# Designing a nanobody against PAI 1

The target was protease synthase and sporulation negative regulatory protein PAI 1, from Bacillota, and the binder was a nanobody (VHH).

Target sequence: MDIKIISSENRNQINEFIMSHWFSTDMVVRGEIVDMRLIDGFVMYDNEEIIGLVTYRVKASECEIMSLDSLMERQGIGTVLLNKVIEVARGENCSKVKIITTNDNINALGFYQQRGFDMVNLYHNALNDSRKLKPSIPLVGDFGIPLMHEIEFEMNLDK

Starting nanobody: EVQLVESGGGLVQPGGSLTLSCAASGSVSSFNVMAWYRQAPGKKRELVAGISRIGNKRYMDSVKGRFTISRDNAKNSVYLQMNSLRAEDTAVYYCTAIRRNFRPLLAEEYWGQGTLVTVSS

This is the structural model for those sequences.
């Protein structure tokens, strides 16, 4: 397995992966449209196939993880990619790493809390506003749970 | 546990047609994306066609106009109608399905076992 930074050499392959798995190159977070074709990240390969992808951005001394894909359900791929982003955040002297997920994303709630993230904000009914920007956002999410809220998790890097 | 079961592969003459079907079983919510990939001997696996929950479709260039993807969300099933088949369409075809949260912070992808399509005189 091999981890590479997203660069001009692999950007087209990464964009193709995003289109095949998301059917979109943008995402709406806290009322902002984010173009995933321009975002920084790391990609993990096994025999030239993408088996994992993490994307992030650094802004105002904060690192936000935008996406994390682990295609093979292999133990540790998600953790290895997460740790690469934490390394970047420390190297950039960020005060925190954060994620913003939705209320229906039960697996992510467990995954990030087990790895040192703390739940710090609930944005009640935030997806009602997000649907104004991207009407394709469904009303019902994972496990039949109404898709309604954004939830913010943070890992504090100030020690 | 999610299981994907493909059917409809087989031997067909050039210019012929086949319909591939794939049904998902297990305790699952609706999938965000269902798709067909193929792999010919000695070649990399490639996306043939994909379809979102709301019906947005994507095709590789070489199959546009010949292949049609569709899905039945109530049955968690996806179909590939393959017309005007050519020798280069010979491959093992794989059904895939993605349970991916709107915020993709831990996505799950499932694969079927594959079904062989052979286009030969």
């Amino acid at each position: 397995m091999d981890i590479k930074i997203i660069s001009s050499e692999n950007r087209n392959q990464i964009n193709e992966f995003i289109m095949s798995h998301w059917f979109s190159t943008d995402m709406v977070v806290r009322g902002e449209i984010v173009d995933m074709r321009l975002i920084d990240g790391f990609v993990m390969y096994d025999n030239e196939e993408i088996i994992g992808l993490v994307t992030y951005r650094v802004k105002a001394s904060e690192c936000e993880i935008m996406s994390l894909d682990s295609l093979m359900e292999r133990q540790g791929i998600g953790t290895v990619l997460l740790n690469k982003v934490i390394e970047v955040a420390r190297g950039e002297n960020c005060s925190k790493v954060k994620i913003i997920t939705t209320n229906d994303n039960i697996n992510a709630l467990g995954f990030y809390q087990q790895r040192g993230f703390d739940m710090v904000n609930l944005y009640h009914n935030a997806l009602n506003d997000s649907r104004k920007l991207k009407p394709s956002i469904p009303l019902v999410g994972d496990f039949g749970i109404p898709l309604m809220h954004e939830i913010e998790f943070e890992m504090n890097l100030d020690k | 546990e999610v299981q994907l079961v493909e059917s409809g592969g087989g031997l067909v003459q050039p210019g012929g047609s086949l319909t591939l079907s794939c049904a998902a079983s297990g305790s699952v919510s609706s999938f965000n994306v269902m798709a067909w990939y193929r792999q010919a001997p000695g070649k990399k696996r490639e996306l043939v066609a994909g379809i979102s929950r709301i019906g947005n479709k994507r095709y590789m260039d070489s199959v546009k106009g010949r292949f049609t993807i569709s899905r039945d969300n109530a049955k968690n099933s996806v179909y590939l109608q393959m017309n005007s088949l050519r020798a280069e369409d010979t491959a093992v075809y794989y059904c895939t399905a993605i349970r991916r949260n709107f915020r993709p912070l831990l996505a799950e992808e499932y694969w079927g076992q594959g079904t062989l399509v052979t286009v030969s005189s």

The site on the target combined helix residues such as H21, W22, N107 and Y112, strand residues such as M27 to V29, M66 to L71 and I99 to T102, and loop residues such as F23, N105 and F143. Numbering runs sequentially along each chain and follows no antibody scheme.

Every structure and binding effect described here was computed, not measured. A script chose the substitutions and applied them to the parent sequence, meaning the best design so far. The starting nanobody could not be placed reliably on the target.

## Trial 1: A107F

A107 in the binder's CDR3, whose contacts were unknown, became phenylalanine. The variant was less likely to bind, by the model, and was dropped. Its placement was also uncertain, so poor tolerance of a large ring here is only a guess.

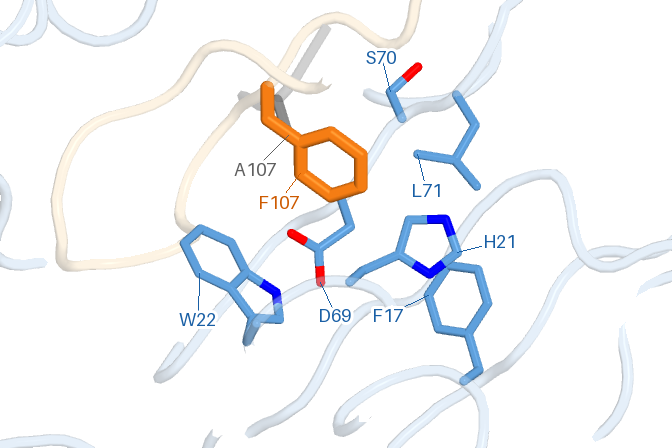
A107F, with the old side chain in gray, the new one in orange, and target residues including H21, W22 and D69 in blue. Dashes in these pictures mark polar contacts in a single prediction; only those that persist from model to model count as bonds in the text.

## Trial 2: S52R and Y110T

Arginine replaced S52 in CDR2, and threonine replaced Y110 in CDR3. Neither old residue had defined contacts. The pair was a predicted loss, and the parent sequence stayed. No dependable structure emerged to explain why.

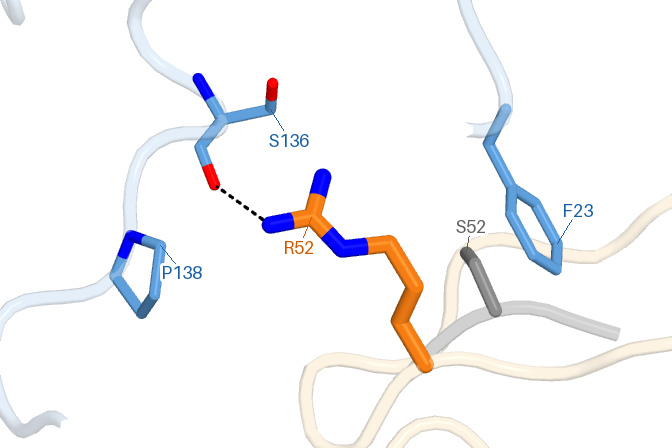
S52R, shown with target F23, S136 and P138.

## Trial 3: R100K and A107S

Two conservative substitutions were made in the binder's still unplaced CDR3: R100K kept a positive charge, and A107S kept a small side chain. Predicted binding was about the same, and neither was retained. The nanobody's position remained unresolved.

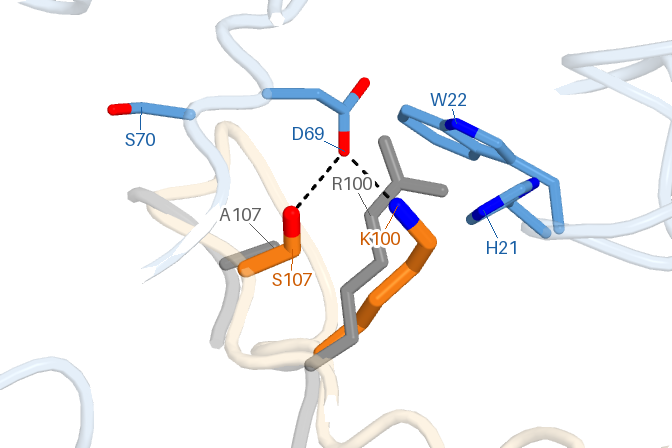
R100K and A107S, shown with target H21, W22, D69 and S70.

## Trial 4: R58Y and E109S

Two charged binder residues with unknown partners were neutralized, R58 in CDR2 to tyrosine and E109 in CDR3 to serine. The variant scored about level with the parent sequence, which was kept. There were again no trustworthy contacts to interpret.

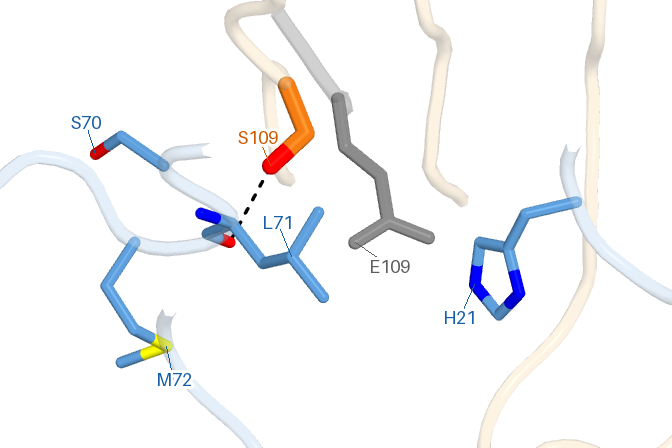
E109S, shown with target H21 and S70 to M72.

## Trial 5: R58Y and L105M

R58Y was now paired with L105M, which exchanged a branched CDR3 side chain for a more flexible one. The combination was expected to reduce affinity and was discarded. It gave no reliable structure. Since R58Y had appeared in a neutral pair, L105M is the likelier cause, although it was not tested alone.

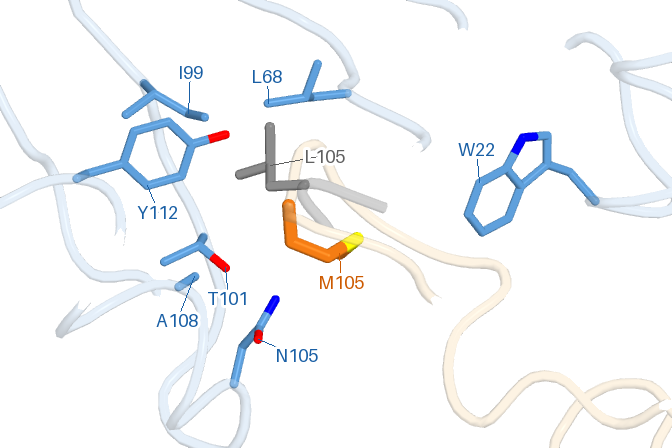
L105M, shown with target residues including I99, T101, N105 and Y112.

## Trial 6: R100N

Binder R100, still without assignable contacts, became asparagine. This was a predicted gain, and the variant became the parent sequence.

The nanobody could now be placed on the target, yet its N100 made no consistent contact, so direct interactions do not explain the gain. Lysine had brought no benefit alongside A107S, which suggests that shedding a long, positively charged side chain helped the loop settle.

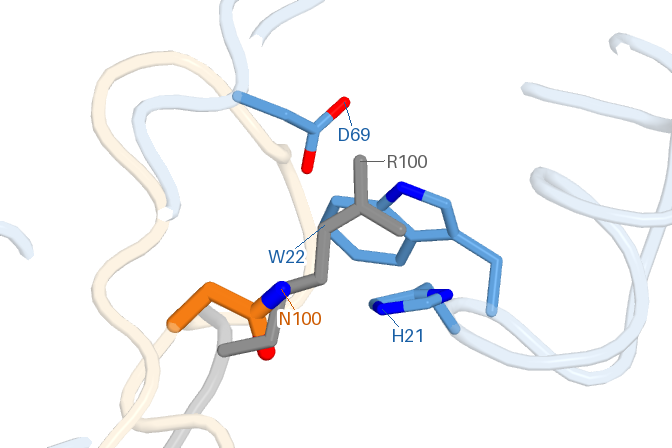
R100N, shown with target H21, W22 and D69.

## Trial 7: F102Y and P104G

In CDR3, F102 became tyrosine and P104 became glycine. The phenylalanine had rested against target T102, L127 and I137. The proline had touched target W22, M27 and S67 and shared a backbone hydrogen bond with target L68. Expected affinity was essentially unchanged, and the pair was not adopted.

The tyrosine met target M27 and I137 and hydrogen-bonded to the backbone of target V28, while glycine kept only the backbone bond. Binder R103 gained contact with target T101, and binder E108 lost its hydrogen bond to target N107. These changes may have cancelled out.

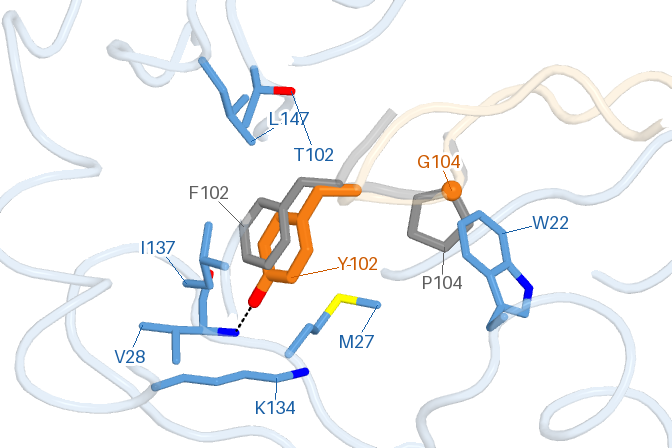
F102Y and P104G, shown with target residues including W22, M27, V28 and I137.

## Trial 8: R99Q and L106W

Glutamine replaced binder R99, which had formed a salt bridge with target D142. Tryptophan replaced L106, also in CDR3, which had lain against target helix residues N107, A108 and F111. The predicted loss was large, and both were rejected.

The nanobody no longer had a well-defined position. Losing the charge pair, crowding the helix with an indole ring, or both could have been responsible.

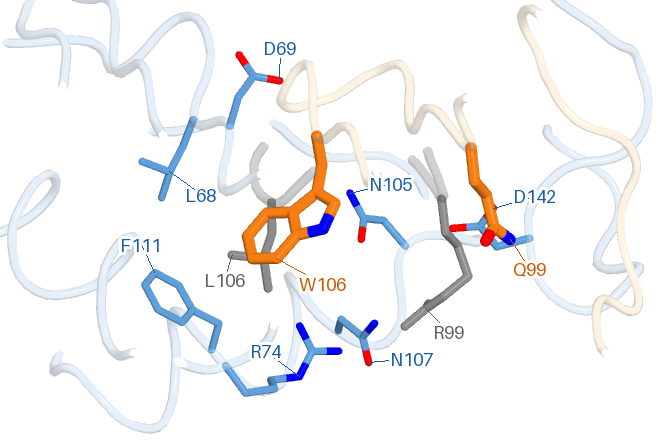
L106W and R99Q, shown with target residues including N107, F111 and D142.

## Trial 9: I54H

I54 in CDR2, which only grazed target S136, became histidine. The substitution was predicted to destabilize the complex and was not kept. The placement became uncertain. So slight a contact does not explain this, though isoleucine may have supported the shape of its own loop.

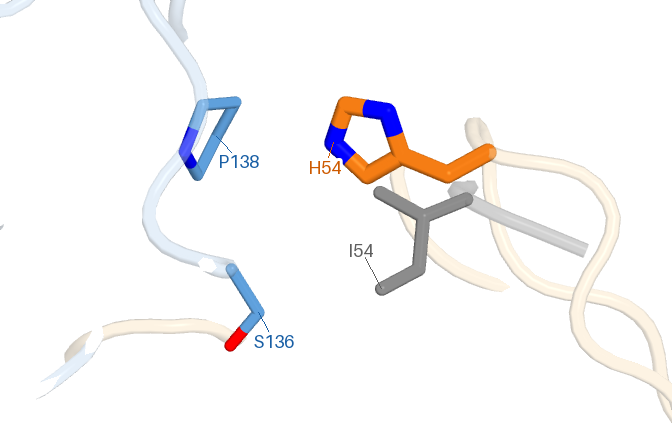
I54H, shown with target S136 and P138.

## Trial 10: L105Y and Y110H

Binder L105, nestled against target I65, M66, S67, I99 and T101, became tyrosine. Binder Y110, which brushed target E73, became histidine. The variant scored below the parent sequence and was set aside.

No new contacts could be assigned. Tyrosine may have been too bulky for the space around leucine, but the histidine could also have contributed.

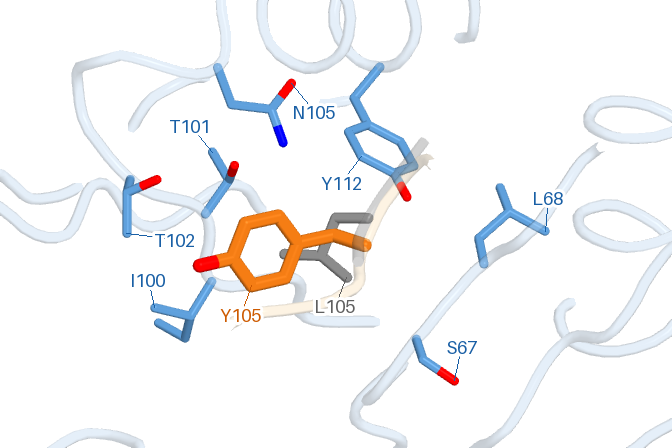
L105Y, shown with target residues including S67, T101, N105 and Y112.

## Trial 11: N56I

Isoleucine replaced N56 in CDR2, which had made only glancing contact with target F23. By the model, the variant was about as likely to bind, so the parent sequence stood.

The isoleucine settled against that ring, but binder R99 lost its salt bridge to target D142, perhaps offsetting the added hydrophobic contact.

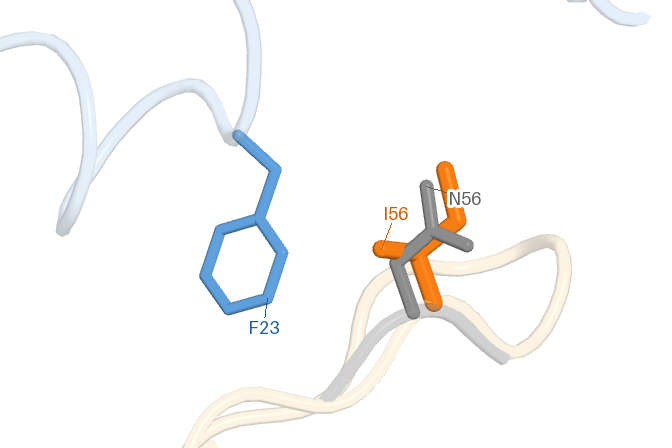
N56I, shown with target F23.

## Trial 12: R58Q and L105G

Binder R58, which paired with target E16 and leaned on target F23, became glutamine. Binder L105, seated against the target's strands, became glycine. Affinity was expected to fall, and neither substitution was carried forward.

The complex lost its clear arrangement. Glutamine cannot form a salt bridge, and glycine would leave a gap and loosen the loop, so either could account for the result.

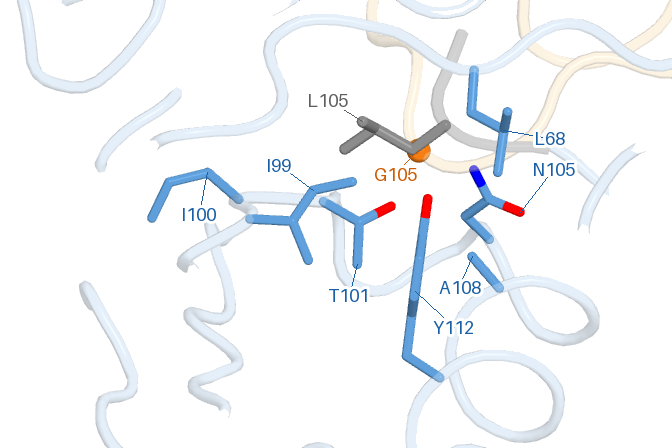
L105G, shown with target residues including L68, I99, T101 and Y112.

## Trial 13: S52L and F102I

S52 in CDR2, which touched target F23, became leucine. F102 in CDR3, against target T102, L127 and I137, became isoleucine. Together they were predicted to stabilize the complex greatly, and both joined R100N in the parent sequence.

The leucine stayed on target F23, and the isoleucine kept target T102 and I137. In the binder's framework, Y37 gained a hydrogen bond to target S20, and the R45 backbone gained one to target E49. Binder R53 gave up a bond to the backbone of target V140 and took over the salt bridge with target D142 from binder R99.

Leucine plausibly covered the aromatic ring better than serine, and the scattered changes suggest that the nanobody shifted its seating. Neither substitution can be credited alone.

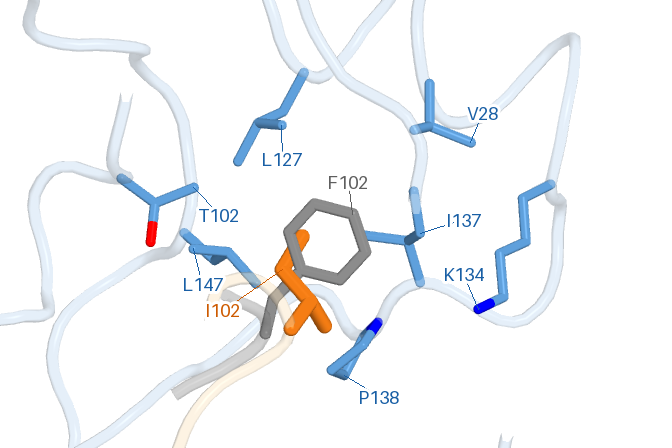
F102I, shown with target residues including T102, L127 and I137.

## Trial 14: R53Y and R103Y

Two binder arginines became tyrosines. R53 in CDR2 had paired with target D142. R103 in CDR3 had lain along target M27, V29 and T101, hydrogen-bonded to the backbones of target V28 and I100, and formed a salt bridge with target E150. The variant was far less likely to bind, by the model, and was dropped.

Binder Y53 found no lasting partner, although binder R99 recovered the bridge to target D142. Binder Y103 packed broadly and hydrogen-bonded to target V28 and E150, but lacked the charge pair and the bond to target I100. The framework bond to target E49 also disappeared. Aromatic packing apparently could not replace arginine's charge and multiple hydrogen-bond donors at one or both positions.

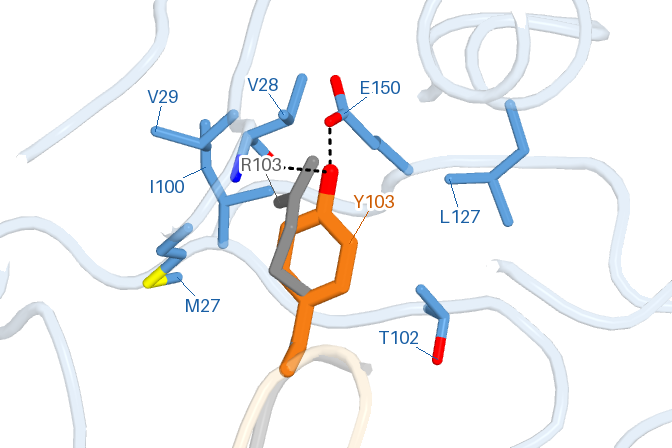
R103Y, shown with target residues including M27, V28, I100 and E150.

## Trial 15: I102Y and L105S

Binder I102, against target T102 and I137, became tyrosine. Binder L105, against target I65 to S67, I99 and T101, became serine. The pair was expected to enhance affinity and was adopted.

The tyrosine reached target P138 and L147. The serine still touched target I99 and T101, kept a backbone bond to target Y112, and added hydrogen bonds to target T101 and N105. Binder L106 and E109 gained contacts, while binder R53 lost its salt bridge and binder R103 lost its bonds to target V28 and N105.

A small hydroxyl side chain may satisfy this partly polar pocket in a way that methionine, tyrosine and glycine could not. However, every substitution at binder position 105 came with a second one, so this remains an inference.

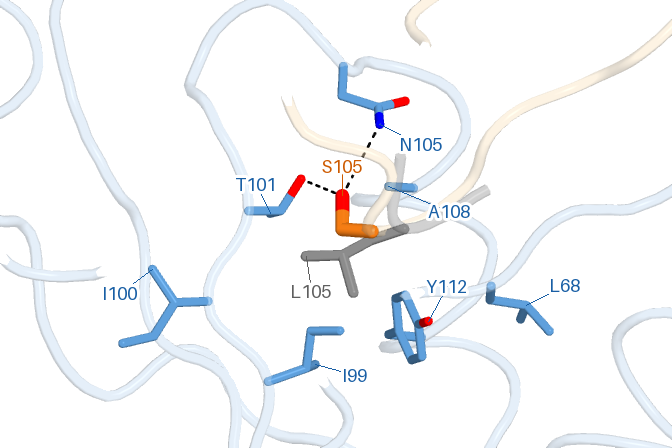
L105S, shown with target residues including I99, T101, N105 and Y112.

## The best design

The design from trial 15 was best overall, differing from the start by S52L, R100N, F102Y and L105S. It had a confidently modelled interface and was predicted to be far more likely to bind than the starting nanobody.

Final sequence: EVQLVESGGGLVQPGGSLTLSCAASGSVSSFNVMAWYRQAPGKKRELVAGILRIGNKRYMDSVKGRFTISRDNAKNSVYLQMNSLRAEDTAVYYCTAIRNNYRPSLAEEYWGQGTLVTVSS

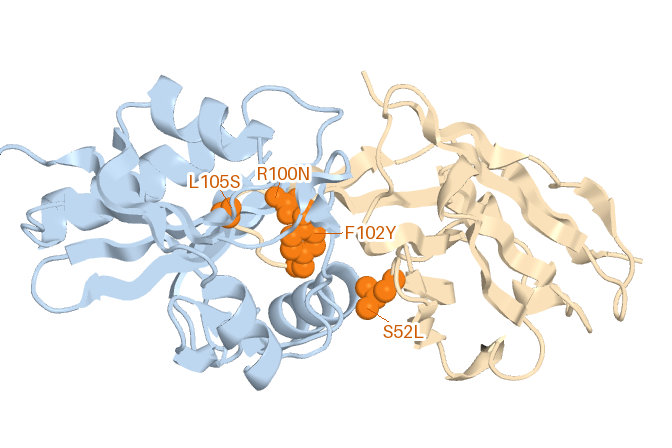
The whole final complex, with the target in pale blue, the binder in pale orange, and side chains that differ from the start as orange spheres.

## What this target wants from a binder

The predictions favor an interface carried by CDR3. In the final complex, binder P104, A107 and E109 made backbone hydrogen bonds along target L68, S70 and M72. Around that pairing, the favored binder has a small residue at 107, leucine at 106 against the target helix, and serine at 105 combined with tyrosine at 102. It keeps arginine at 103 to bond with the backbones of target M66 and I100, and arginine at 99 to pair with target D142. Asparagine in place of arginine at binder position 100 was the only predicted gain traced to a single substitution.

Outside CDR3, the models favor covering target F23 with binder V33, L52 and R58. Binder V28 adds nonpolar contact with target F143, and framework Y37 and K44 make polar contacts with target S20 and E48.

The predictions disfavor phenylalanine at binder position 107 and histidine at 54. With less certainty, because the substitutions came in pairs, they also argue against arginine at 52, tryptophan at 106, methionine, tyrosine or glycine at 105, and replacing Y110 or the arginines at 53, 99 and 103.